Edits to a minibinder against an S-Ena endospore appendage

The target's only tryptophan sits on a strand in the binding site, between an isoleucine and a glutamate. The target is an S-Ena type endospore appendage protein from Bacillaceae, and the binder is a helical 92-residue minibinder. Every structure and every effect on binding here is a computational prediction, not a measurement.

Target: MSKKKHKKHKKHKKHKSDVSTINKNCGNICGNLQLDNQVPKLDIWEIYHEKDATVFVSVYNSPTSTDSIKVQAFRKDGSSLFFNVPPGNTSSGTVDYAELIRVSRVNQGTIEGRFCLDINFQTNKD

Starting binder: MTEAERRLAASAEELLEIIEEHVDDEEFIERVRDYRDRVLAGDPAAYQYLQLHVFQRIIYYLDREAFRRAQRLLDDIWNYFREAHPENRAGR

Co-folded model of the target and the binder:
């Protein structure tokens, strides 16, 4: 067992897990999708802390894809919403109290696409 | 070693440096290193997971400037990966 991590050396970087101070709107988080047999689904966002979040999700499916994208958004209360995005289309939705957002293939085709998220954490009420 | 492979490696190294500088979670950093290595080896599944693991964490750790830079690097890595490994593009 090695003990390599010492906090004695002063670092000026701030890394706190205080959710209320981290809850700055970072703008859109956008990423790329490639779904196929190796990666038939992805969890594109998951709540890390127990803080409530409202998430706007937008998913684009390239016209070169051979399948639709199923978007599922799960809420903390166990309910969910979903929608499909056919090739060449973009669809979006907003989910309150979001816990997990998942994209998957509807069938067994190949997908190229892109997603964007706008995440708004509930701040402390004053 | 192709030019795309060199650019991929350079972008991935810079991304890892940003994460190591800002994130105090050794198990997370080790997973990012593992995914980085698999991406450099041409594993398209590893890229998808690298992107998602970084996105799921960076909104909690990075300031706005570091976050935007990390997001740009992930886009660069995506483009260089596809250039270096064209067999991994969908619709092929």
């Amino acid at each position: 067992m090695s003990k390599k991590k010492h906090k004695k050396h002063k670092k000026h970087k701030k890394h706190k897990s205080d959710v209320s101070t981290i809850n700055k709107n970072c703008g859109n988080i956008c990423g790329n999708l490639q779904l196929d047999n190796q990666v038939p689904k992805l969890d594109i966002w998951e709540i890390y802390h127990e803080k409530d979040a409202t998430v706007f999700v937008s998913v684009y499916n390239s016209p070169t894809s051979t399948d639709s994208i199923k978007v599922q958004a799960f809420r903390k209360d166990g309910s969910s919403l979903f929608f499909n995005v056919p090739p060449g289309n973009t669809s979006s939705g907003t989910v309150d109290y979001a816990e997990l957002i998942r994209v998957s293939r509807v069938n067994q085709g190949t997908i190229e696409g892109r997603f964007c998220l706008d995440i708004n954490f509930q701040t402390n009420k004053d | 070693m192709t030019e795309a492979e060199r650019r991929l490696a350079a972008s991935a190294e810079e991304l890892l440096e940003i994460i190591e500088e800002h994130v105090d979670d050794e198990e997370f950093i080790e997973r990012v290193r593992d995914y980085r290595d698999r991406v450099l080896a041409g594993d398209p599944a590893a890229y998808q997971y690298l992107q998602l693991h970084v996105f799921q964490r960076i909104i909690y750790y990075l300031d706005r400037e570091a976050f935007r830079r990390a997001q740009r690097l992930l886009d660069d890595i995506w483009n260089y990966f596809r250039e270096a490994h064209p067999e991994n593009r969908a619709g092929r």

The binder docks through helices 3 and 4 and its final loop. Edited residues always belong to the binder, and the residues they touch belong to the target.

The first design is Q56->I + R64->D. Q56 on helix 3 grazes D43 and E46, and R64 on helix 4 hydrogen-bonds to the N25 backbone. Predicted affinity falls sharply relative to the starting binder. No reliable pose emerges. Aspartate cannot donate arginine's hydrogen bond, which may contribute.

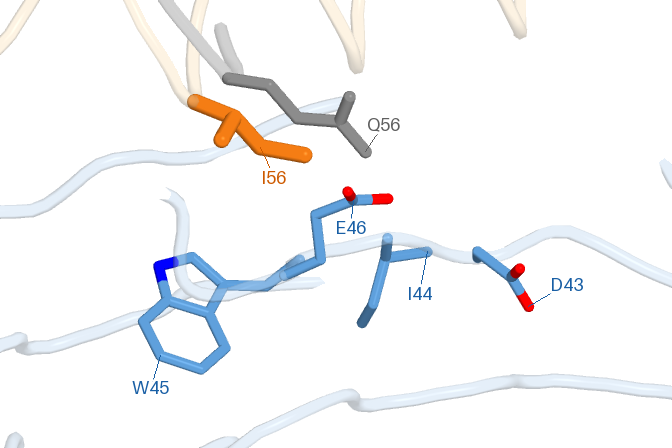
Q56->I beside target D43, W45 and E46, with the old side chain gray, the new one orange and target residues blue. Throughout, dashed lines are the polar contacts of just the one model drawn; the text follows the consensus of the predictions, so the two can differ.

L52->A + Q56->I adds a helix 3 edit to the same isoleucine; L52 lies against L42, D43 and I44. Predicted binding is about level with the start. A52 keeps only L42, I56 meets W45, and the binder shifts, gaining contact with V39 and L33 but losing its salt bridge to R114. Since I56 is tolerated here, suspicion for the previous result leans toward R64->D.

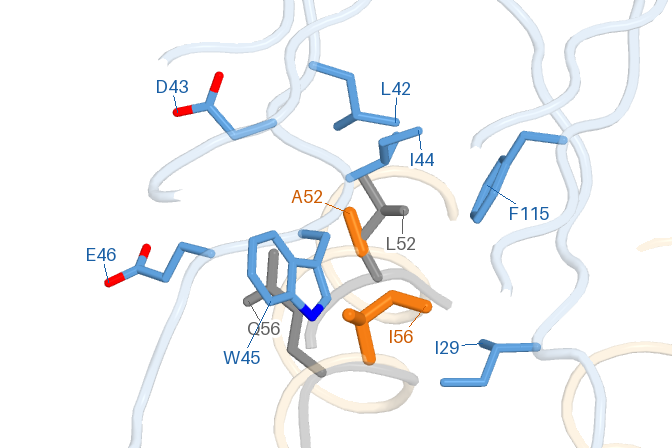
L52->A + Q56->I with target L42, I44 and W45.

In Q51->A + R82->H, Q51 on helix 3 rests on G31 and hydrogen-bonds to the N32 backbone, while R82 on helix 4 forms a salt bridge with E112. The modelled hold is much weaker, and placement is uncertain. Alanine has no amide and histidine is short and mostly neutral, so both polar links are probably compromised.

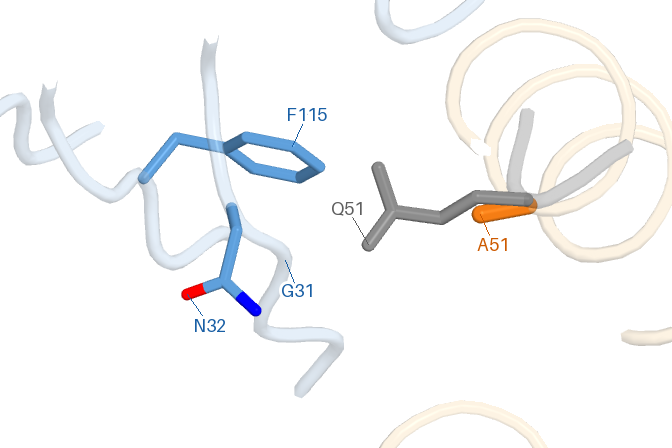
Q51->A near target G31, N32 and F115.

H22->N + I59->R changes H22 on helix 1, which brushes K13, and I59 on helix 3, which sits against I29 and F121. The predicted interaction is undermined. N22 has no lasting contact, and R59 keeps I29 but loses F121. A charged group likely suits this hydrophobic patch poorly.

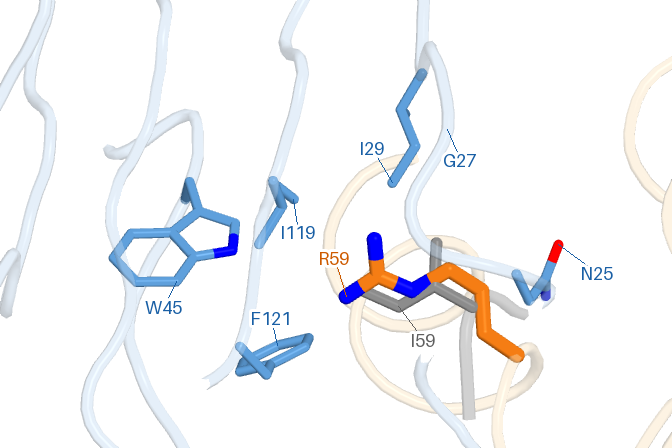
I59->R among target I29, I119 and F121.

A45->F + R82->P alters a helix 3 alanine just within reach of V39 and the arginine paired with E112. Computed affinity drops steeply, with no dependable pose. Proline removes the charge and could break helix 4, though the bulky phenylalanine may also crowd the interface.

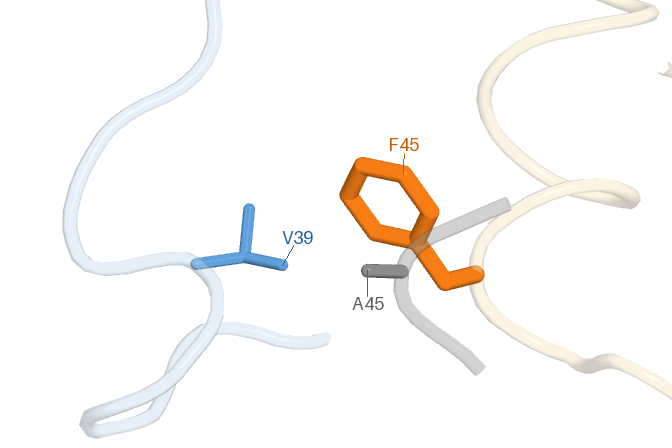
A45->F beside target V39.

Q56->T + Y60->I edits the glutamine near D43 and E46, and Y60 on helix 3, which spans I22, Y48, H49 and F121. Predicted binding is lower. T56 meets W45, I60 retains only H49 and F121, and the binder moves, losing the R114 salt bridge. Isoleucine probably lacks the ring's reach.

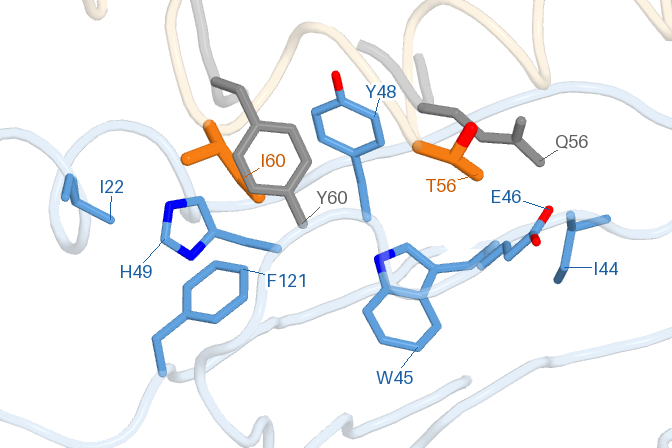
Q56->T + Y60->I with target W45, Y48, H49 and F121.

L52->A + I59->R replaces the leucine over L42 and I44 and the isoleucine over I29 and F121. The expected hold is far weaker, and the model cannot settle on a pose. This is a larger loss than the earlier R59 design suffers, perhaps because two neighbouring hydrophobic contacts shrink together.

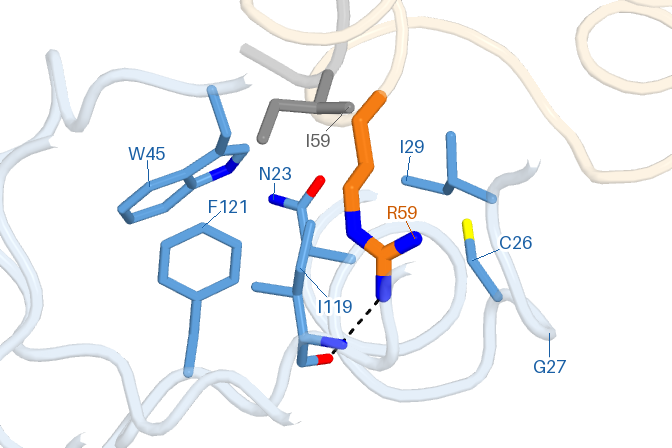
I59->R near target I29, W45 and F121.

L52->N + I59->K puts polar side chains at the same two positions, facing L42 and I29. The predicted interaction is severely undermined, again without a trustworthy pose. Burying an amide and a charge against nonpolar residues is a plausible cost.

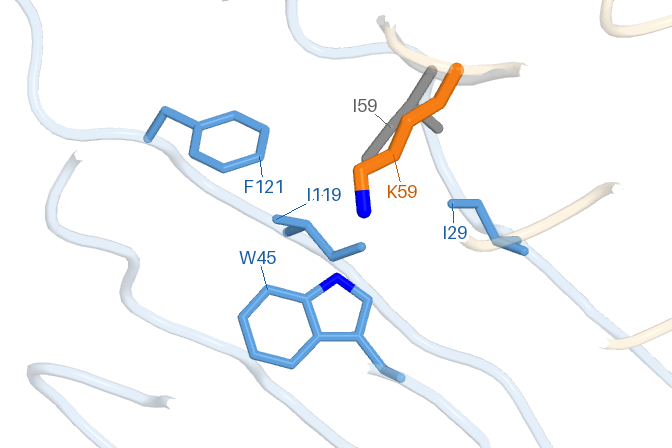
I59->K, laid onto the earlier pose, with target I29, I119 and F121.

L52->Q + W78->S changes the leucine on L42 and the helix 4 tryptophan that covers N32 and Q34. Modelled affinity is greatly decreased, and docking is unresolved. Serine cannot supply an indole's broad surface, and glutamine may fit L42 poorly.

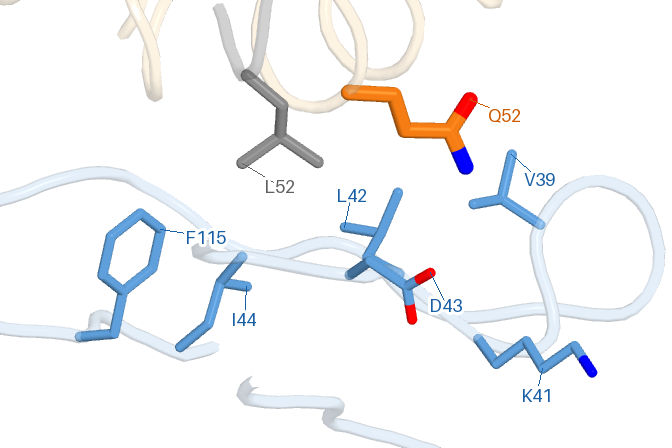
L52->Q, laid onto the earlier pose, with target L42, D43 and I44.

H22->R + L52->A edits the histidine near K13 and the leucine against L42, D43 and I44. Predicted binding is higher, and this becomes the running best. R22 makes no persistent contact, A52 touches only L42, and the binder's I59 gains I119. The smaller side chain may let helix 3 seat differently, but the contacts do not reveal which edit helps.

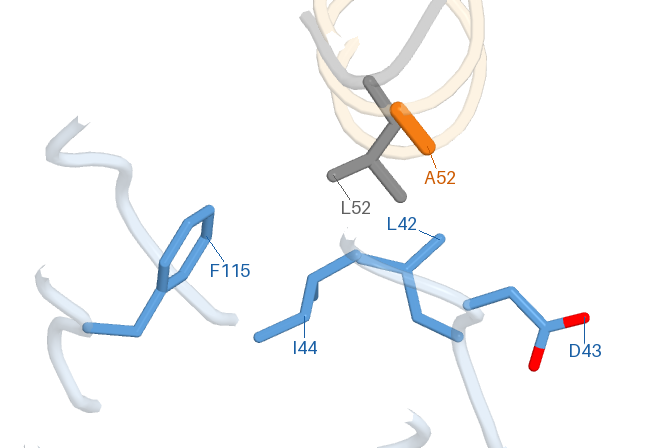
L52->A facing target L42, D43 and I44.

On that background, L62->F + R89->E changes two loop residues: L62 has no regular partner, and R89 skims Q34 and E112. The computed hold is weaker. F62 grazes I22 and C26, E89 stays near Q34 and E112, and a shift costs the binder's Q71 its hydrogen bond to the N28 backbone. Repulsion between the glutamates is one possible cause.

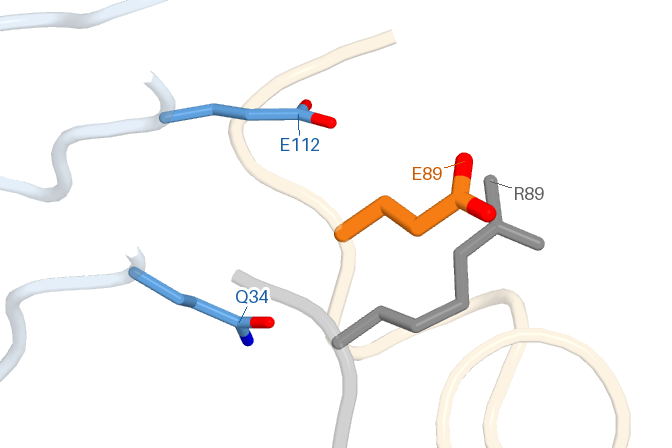
R89->E beside target Q34 and E112.

Q51->K + F55->Y concerns the middle of helix 3. Q51 touches G31 and F115 and bonds to the N32 backbone; F55 lies on I29, C30 and F115. The predicted interaction is badly undermined, leaving no credible pose. Lysine cannot reproduce the amide's hydrogen bonding, and the added hydroxyl may lack room or a partner.

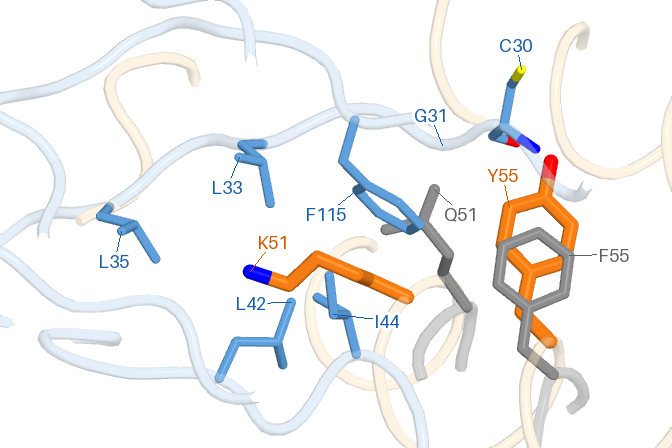
Q51->K + F55->Y, laid onto the earlier pose, with target C30, G31 and F115.

In F67->S + A90->P, F67 on helix 4 touches I29, and A90 in the final loop touches Q34 and E112. Predicted affinity rises greatly, making this the running best with R22 and A52 retained. S67 leaves the interface, while P90 nestles against T64, S65, T110 and E112. The binder's Y61 now packs and hydrogen-bonds with Y48, and its Q71 reaches I29. Proline may stiffen the loop while serine makes room near I29; their shares are unknown.

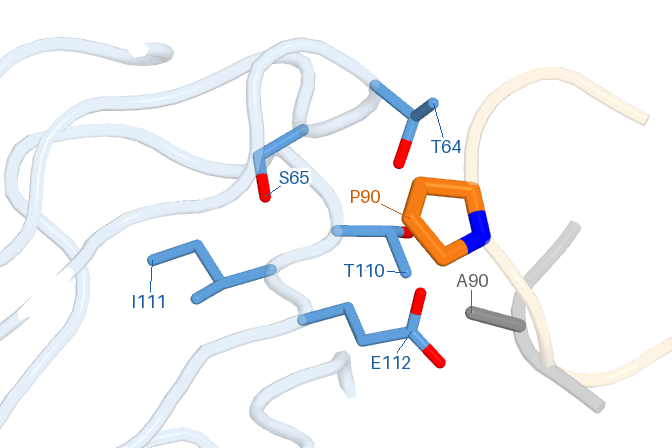
A90->P, with the old binder laid onto the new pose, by target T64, S65, T110 and E112.

A45->T + R82->G changes the alanine now against Q38 and the arginine bridging to E112. Modelled binding is lower than the running best. T45 adds V39, but G82 loses contact, the binder's R89 loses its own salt bridge to E112, and its P90 slips off T64 and S65. R82 may help position the whole loop.

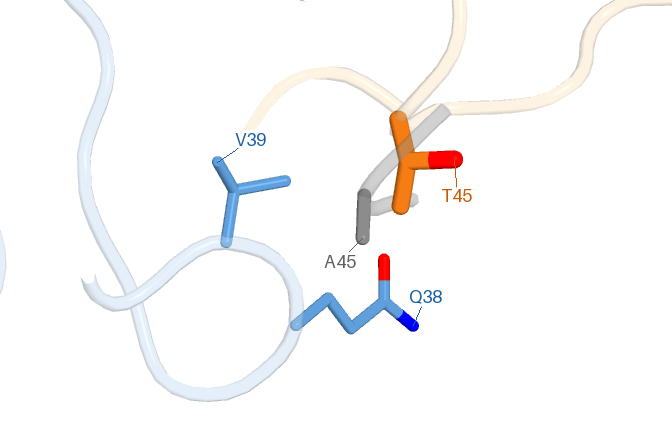
A45->T beside target Q38 and V39.

N88->L + P90->A edits the final loop, where N88 makes a backbone hydrogen bond with Q34 and P90 lies against T64, S65, T110 and E112. The predicted hold is weaker. L88 merely brushes Q34, and A90 only grazes T110. Both edits could loosen the loop's shape.

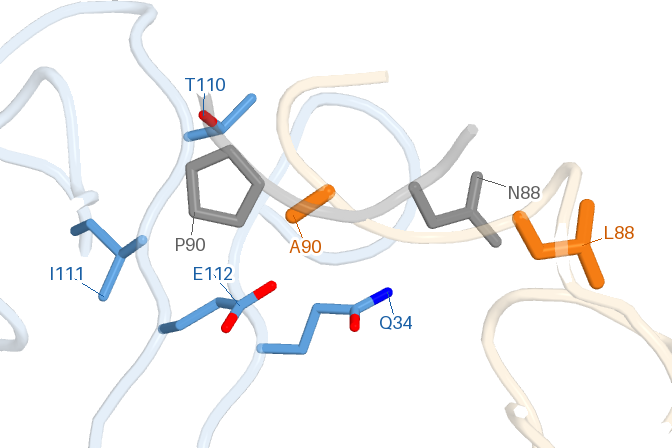
N88->L + P90->A, with the old binder laid onto the new pose, by target Q34, T110 and E112.

Q48->Y + Y60->L changes both ends of the helix 3 contact face. Q48 touches L33, Q34 and L42; Y60 lies on Y48, H49 and F121 and bonds to the target's Y48 backbone. The computed interaction is strongly undermined. The new tyrosine misses Q34, L60 keeps only F121, and the binder shifts, its Y49 leaving V39 and L42 and its Y61 losing a hydrogen bond. As with I60, an aliphatic residue seems a poor substitute for the ring.

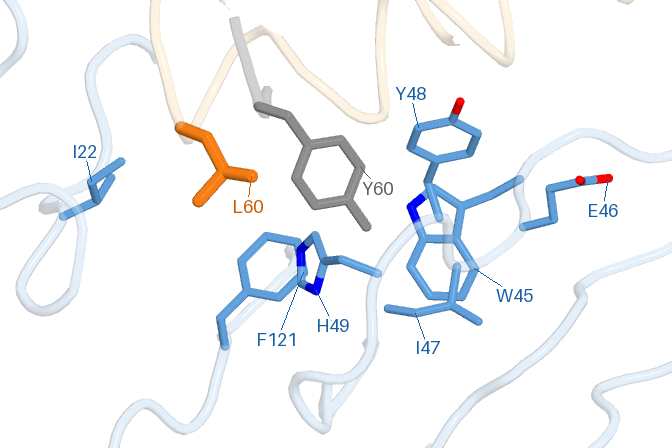
Y60->L near target Y48, H49 and F121.

The best design overall is H22->R + L52->A + F67->S + A90->P, with a confidently modelled interface and predicted binding far above the start.

Final binder: MTEAERRLAASAEELLEIIEERVDDEEFIERVRDYRDRVLAGDPAAYQYLQAHVFQRIIYYLDREASRRAQRLLDDIWNYFREAHPENRPGR

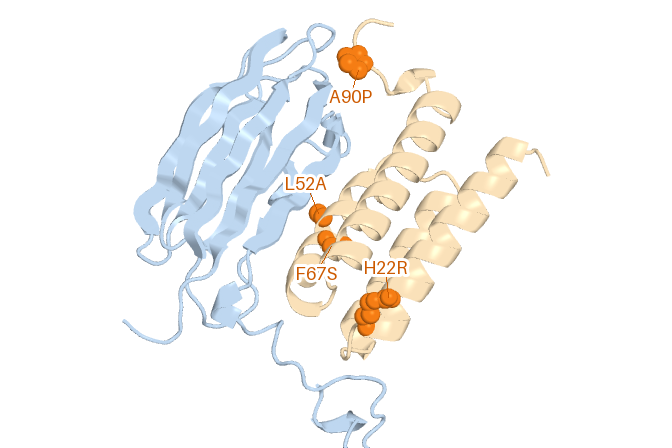
The final complex, with the target pale blue, the binder pale orange and side chains that differ from the start as orange spheres.

The predictions favor a hydrophobic centre on helix 3, with binder F55 and I59 over target I29, F115, I119 and F121, and a small nonpolar residue at 52 facing L42. Binder tyrosines at 60 and 61 engage target Y48, while binder Q51 and Q71 hydrogen-bond to the target's backbone between N28 and N32. On helix 4, W78 covers target N32 to Q34, D75 pairs with target R114, and R82 joins the loop's R89 at target E112. The favored design also has N88 and P90 in that loop and serine at 67.

Designs fare worse in prediction with a positive charge at binder position 59, polar residues at 52, aliphatic residues at 60, acids at 64 or 89, or replacements for Q51, W78 or R82. Every edit comes in a pair, so preferences that recur, as at 59, 60 and 82, are the best supported.